Notes on a helical minibinder for an archaeal ferredoxin-type protein

The target was a 4Fe-4S ferredoxin-type domain-containing protein from Archaea, a member of a family known for holding iron-sulfur clusters. The site set a mixed chemical problem. Its middle was greasy: M23, V27, F30 and V31 on one helix, F36 on a loop, and F127, I141 and F142 from another part of the chain. Around that patch lay charge of both signs, with R45 and R47 on strands and E22, E126 and D129 nearby. A binder had to bury nonpolar surface in the middle and still answer the charges at the rim. The structures and the verdicts below all came from computation; nothing was measured, and whether any of these designs binds is unknown.

The target chain, as modelled: MSTTKKLHKFIFVDPELCSGCEMCESVCSFVHDSEFNPLNARIHRVRIEPIINIALACQKCEDAPCIRVCMEDAIEKDEDGSIVIDQERCTGCAFCVRACPFGVISLHLDSKIAIACDLCQNMKDEFIDPEVGEKEPQCIIFCPKEAIALKTVEQIGEETRTEAVKRLLAEQLE

The binder was a 78-residue helical minibinder, and its first helix supplied most of the contacts. F18 sat in the greasy center, against M23, V27, F30, V31, F36 and F142 of the target. F19 lay against F30 and F36, I21 against F142, and L22 against F127. R25 worked at the rim, near D129. The second helix added K41, against F30, and T45, against F36. This was the first baseline, and each mutant was compared with the best design up to that point.

The starting binder: QDKDYDDDIYYFQGKFRFFNILFKRYVKKGNYKKALKIILKFFKTFEKEFSKRGFSPKVIKMFIKFMISLLKEIIENQ

The first mutant carried two changes on helix 1, G14D and R25K. G14 only grazed the target's M23. R25 did much more: it hydrogen-bonded to the backbone of F127, lay against D129 and P130, and formed a salt bridge with D129. The pair came out behind in the prediction, and the baseline stood. The model gave no reliable placement for the new side chains, so their contacts cannot be read. One possible reason is that D14 put a charge beside nonpolar M23, but the two changes were not separated.

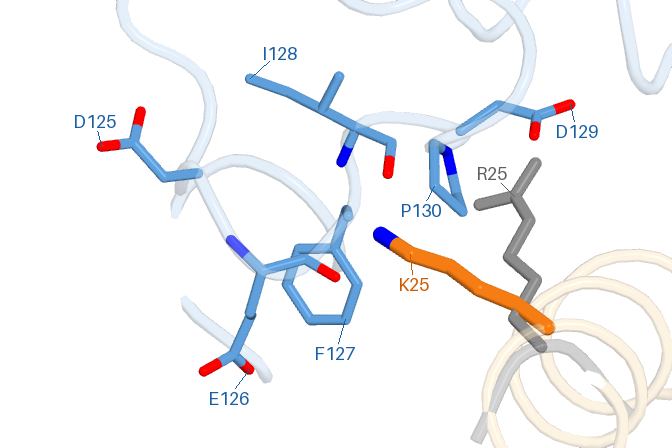
Close-up of R25K, with the old side chain in gray, the new one in orange and the target's D125, E126, F127, I128, D129 and P130 in blue. Each close-up shows one of several predicted models, with close polar atoms joined by dashes; the text follows the consensus of the predictions, so the two can differ.

The next mutant was R17F. In the baseline, R17 was at the edge of the interface, making only slight contact with the target's I141 and F142. The change was disfavored by the calculation, and R17 stayed. No trustworthy pose came with it. Phenylalanine should have suited two nonpolar neighbors, so the contacts do not explain the result; the loss of a positive charge may have mattered.

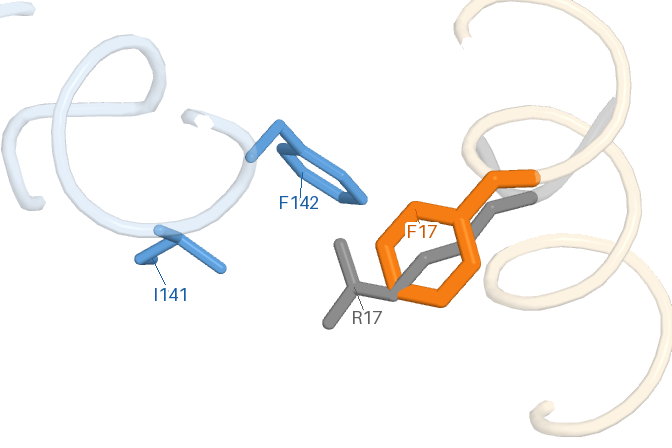
Close-up of R17F beside the target's I141 and F142.

R17P tested the same position, with the same light touch on I141 and F142 at stake. This mutant was also predicted to be deleterious, and the baseline was kept. Again the new contacts could not be read with confidence. Here the likely reason lies in the binder itself: proline fits poorly within a helix, and position 17 is inside helix 1.

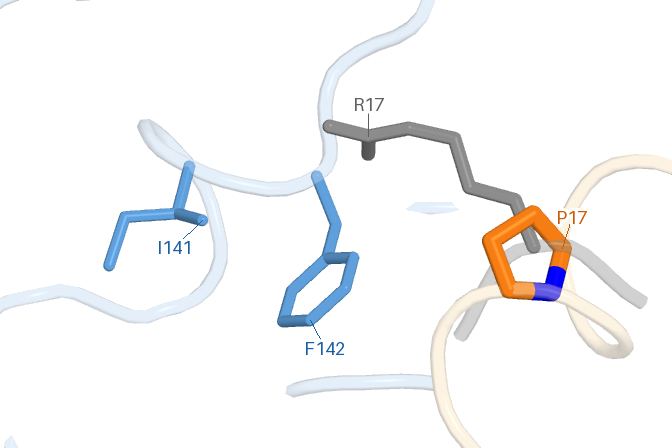
Close-up of R17P beside the target's I141 and F142.

R17K kept the positive charge at that position while changing the shape of the side chain. It was predicted to be neutral, so the baseline did not move. K17 hydrogen-bonded to the backbone of I141 and lay against F142, while F18 lost its contact with M23. Taken with the two mutants before it, this suggests that a long, positively charged side chain is acceptable here.

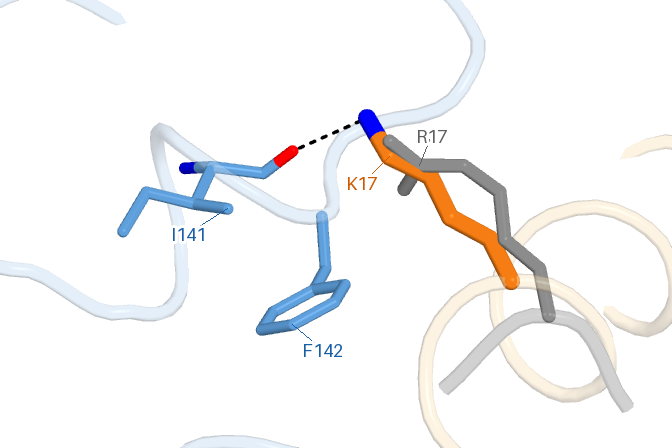
Close-up of R17K beside the target's I141 and F142.

F18W changed the residue at the center of the patch, where F18 met M23, V27, F30, V31, F36 and F142. The calculation disfavored it, and F18 remained in the baseline. The model did not settle on a dependable pose. Tryptophan is also aromatic but larger, so a likely reason is that this crowded spot has little room for the extra bulk.

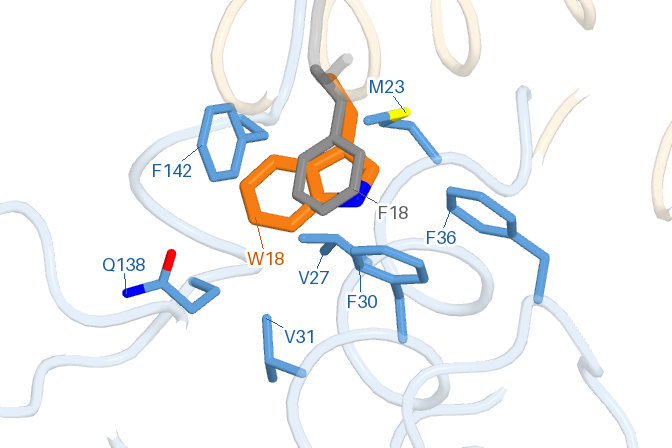
Close-up of F18W among the target's M23, V27, F30, V31, F36, Q138 and F142.

T45S moved to helix 2, where T45 rested against the target's F36. The mutant came out ahead in the prediction and became the new baseline. S45 still touched F36. Elsewhere, Y10 gained contact with S19 and Y11 with S26, while F18 lost M23. Serine is the smaller residue, and it may have let the binder settle slightly differently, though the contact at position 45 itself does not account for the gain.

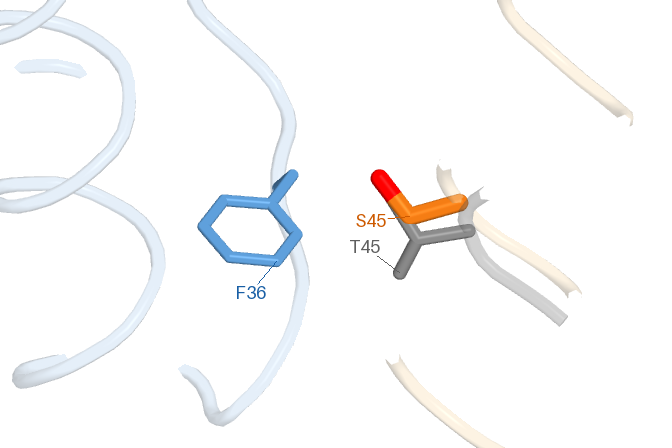
Close-up of T45S beside the target's F36.

Two changes on helix 1 came next, D7E and K15M. D7 formed a salt bridge with the target's R47, and K15 lay against M23 and F36. Together they were predicted to be beneficial, and both were carried forward. E7 kept the salt bridge and added contact with G20, while M15 held the same two neighbors as the lysine. F18 regained M23, and Y26 gained contacts at E126, but F19 lost F36 and K41 lost both F30 and its hydrogen bond to the backbone of S34. An uncharged side chain plausibly suits M23 and F36 better than lysine does, but this mutant cannot say which change helped.

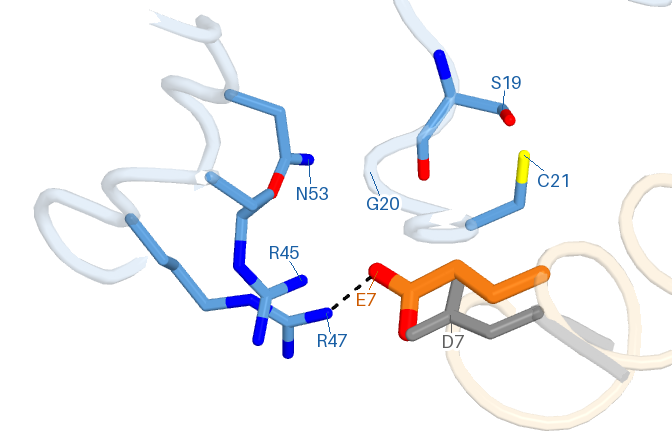
Close-up of D7E near the target's S19, G20, C21, R45, R47 and N53.

D4E lengthened another acid on helix 1. D4, like E7, formed a salt bridge with R47. The outcome was about level with the baseline, which stayed as it was. E4 had no steady contact with the target, while S45 picked up F36 again. The lost salt bridge may have cost little because E7 still paired with the same arginine.

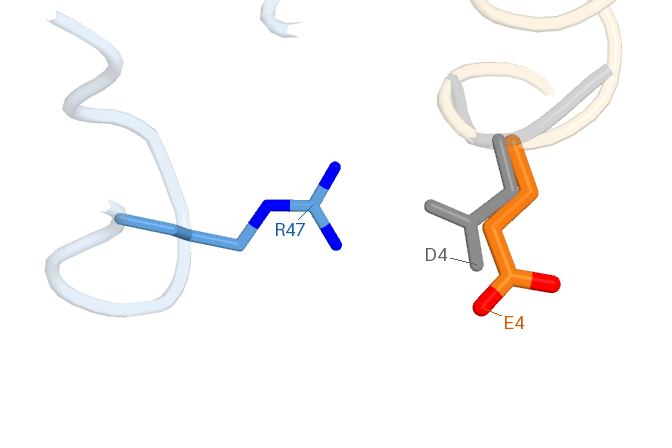
Close-up of D4E near the target's R47.

I21T replaced a nonpolar side chain that lay against the target's F142. It was predicted to be neutral and was not carried forward. T21 still touched F142. Threonine is more polar but still has a methyl group to offer, which may be enough for so small a contact.

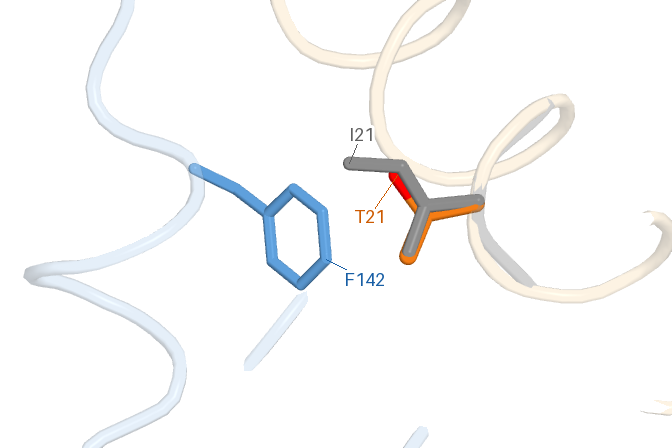
Close-up of I21T beside the target's F142.

I21V made a gentler change at the same place, trimming the side chain that met F142. The calculation again saw no real difference, and I21 stayed. V21 kept the contact. With threonine and valine both tolerated, position 21 seems to need only a modest side chain against F142.

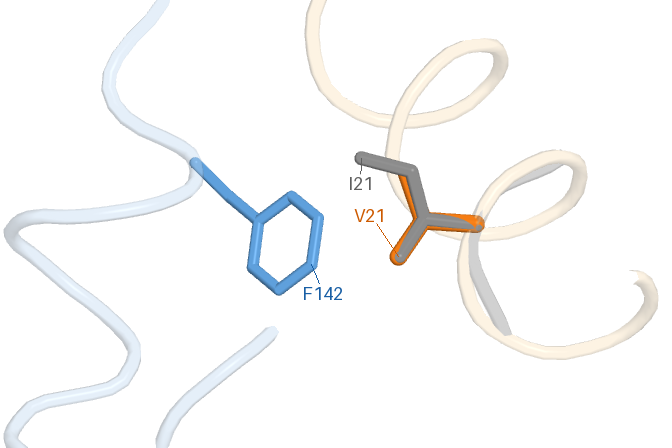
Close-up of I21V beside the target's F142.

Y11E altered a busier residue. Y11 lay against the target's C21, E22, M23 and S26, and it also hydrogen-bonded to S26. The mutant fell far behind in the prediction, and the tyrosine was kept. No reliable pose was found. Glutamate gives up the aromatic ring and brings a negative charge close to E22, which is also negative, so repulsion is a reasonable suspect.

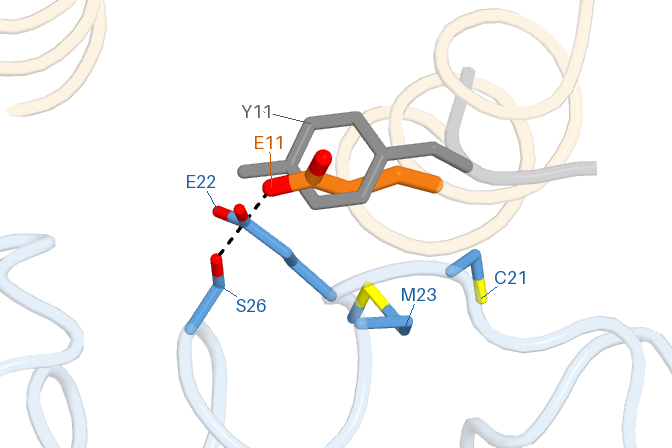
Close-up of Y11E near the target's C21, E22, M23 and S26.

M15F returned to position 15, where M15 was touching M23 and F36. This single change was favored by the calculation, and F15 entered the baseline. F15 kept F36 but gave up M23. Around it, F19 regained F30 and F36, and K41 regained F30, while E7 lost G20, F18 lost M23 and Y26 lost its packing on E126. The likely reason is that an aromatic ring suits the aromatic surface of F36.

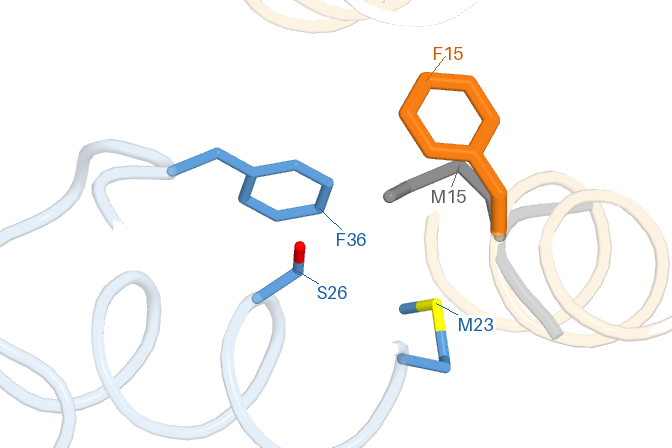
Close-up of M15F near the target's M23, S26 and F36.

The following mutant paired F19R with R25F. F19 lay against the target's F30 and F36. R25 hydrogen-bonded to the backbone of F127, touched D129 and P130, and formed a salt bridge with D129. The pair was strongly disfavored by the calculation, and neither change was kept. The model offered no dependable contacts. In effect, charge went to the greasy spot and grease to the charged one, a mismatch at both ends, though the share due to each change is unknown.

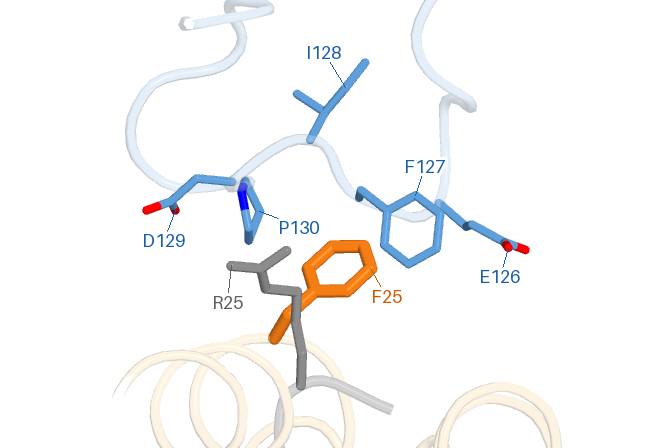
Close-up of R25F near the target's E126, F127, I128, D129 and P130.

F42M changed a helix 2 residue that had no steady contact with the target. It was predicted to be neutral, and F42 stayed. M42 made no steady contact either. Swapping one large nonpolar side chain for another, away from the target, plausibly changes little.

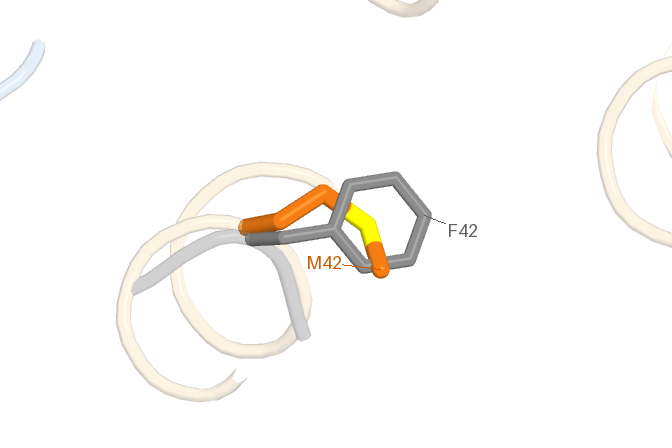
Close-up of F42M, with no target residue near enough to be drawn.

Another pair followed, G14V on helix 1 and K52H on helix 2. G14 came only lightly near M23, F142 and P144, and K52 lightly near E22. The mutant came out far behind, and the baseline held. Its pose was too uncertain to give contacts. Valine is bulkier than glycine and may have crowded the helix against the target, while histidine may have weakened the positive charge near E22; the pair does not show which mattered.

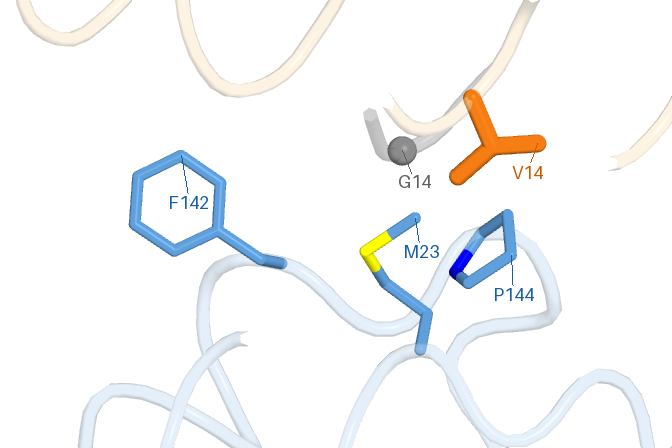
Close-up of G14V near the target's M23, F142 and P144.

K29R swapped one positive residue for another at the rim, where K29 only brushed the target's P130. The calculation rated it about equal to the baseline, so K29 was retained. R29 did lie against P130, and E7 touched G20 again. The charge was unchanged, which fits a neutral result, and the extra contact brought no predicted gain.

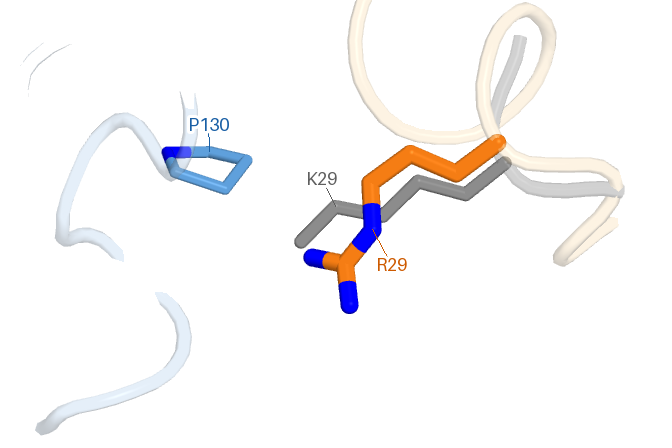
Close-up of K29R beside the target's P130.

D2S removed an acid near the start of helix 1 that had no steady contact with the target. Even so, the mutant was predicted to be strongly deleterious, and D2 stayed. S2 touched nothing steadily. E7 gained G20 and a salt bridge with R45, and F18 gained M23, but F19 lost F30 and F36, and K41 lost F30. Those losses may be part of the story, but nothing at position 2 itself explains so large a drop.

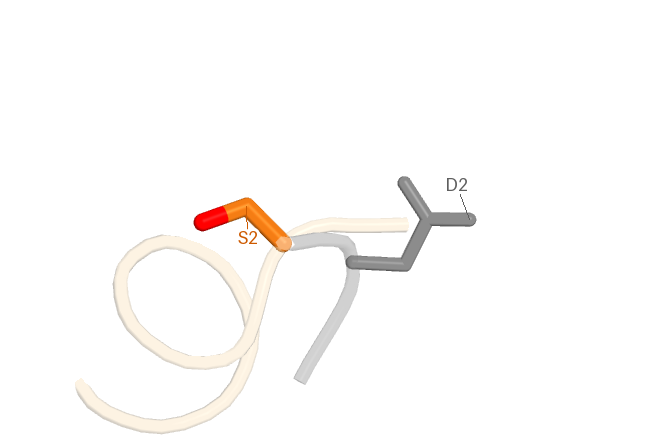
Close-up of D2S, with no target residue near enough to be drawn.

L22F enlarged a side chain that lay against the target's F127. It too was strongly disfavored by the calculation, and L22 was retained. F22 kept F127 and added F142, E7 gained G20 and a salt bridge with R45, and K41 gained a salt bridge with E126. Against that, F19 lost F30 and F36, and K41 lost its hydrogen bond to the backbone of S34. The larger ring probably displaced neighbors that were already well placed.

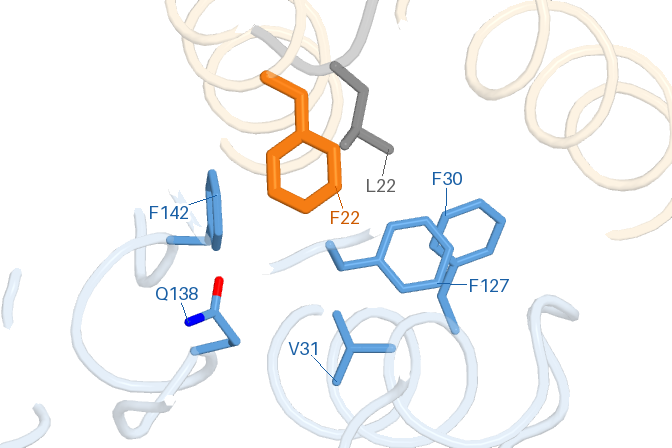
Close-up of L22F near the target's F30, V31, F127, Q138 and F142.

That left the M15F mutant as the best design overall. It differed from the starting binder at three positions, D7E, K15F and T45S, and was predicted to be far better.

The final binder: QDKDYDEDIYYFQGFFRFFNILFKRYVKKGNYKKALKIILKFFKSFEKEFSKRGFSPKVIKMFIKFMISLLKEIIENQ

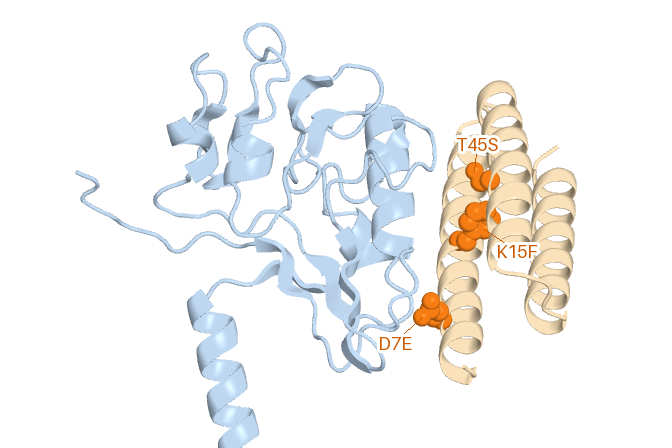
The whole final complex, with the target in pale blue, the binder in pale orange and the side chains that differ from the start shown as orange spheres.

For this target, the predictions favor a first helix that fills the greasy middle with side chains of the right size. Position 18 wants phenylalanine, since tryptophan fell behind. Position 22 wants leucine, since phenylalanine fell far behind despite touching more of the target. Position 15 favors a nonpolar residue, best of all phenylalanine against F36; the step from methionine was tested alone, while the step from lysine came with D7E. Position 21 is forgiving, as isoleucine, valine and threonine came out alike. On helix 2, position 45 favors serine over threonine.

At the rim, the predictions favor charges that answer the target's own. An acid at position 7 pairs with R47, though the advantage of glutamate over aspartate was never isolated. Position 17 accepts arginine or lysine, but not phenylalanine or proline. R25 appears to matter for its contacts with D129 and the backbone of F127, and F19 for its packing on F30 and F36, but changes at both were tested only in combination. Y11 should keep its aromatic ring and stay free of negative charge near E22.

What to avoid follows from the same results: extra bulk where the fit is already close, proline within the helix, and mismatched charge. Glycine at position 14 looks safest, with the caution that both of its replacements came with a second change. D2 is best left alone, although its contacts do not say why. More contacts did not always mean a better prediction, so a new one is worth having only if the neighbors keep theirs.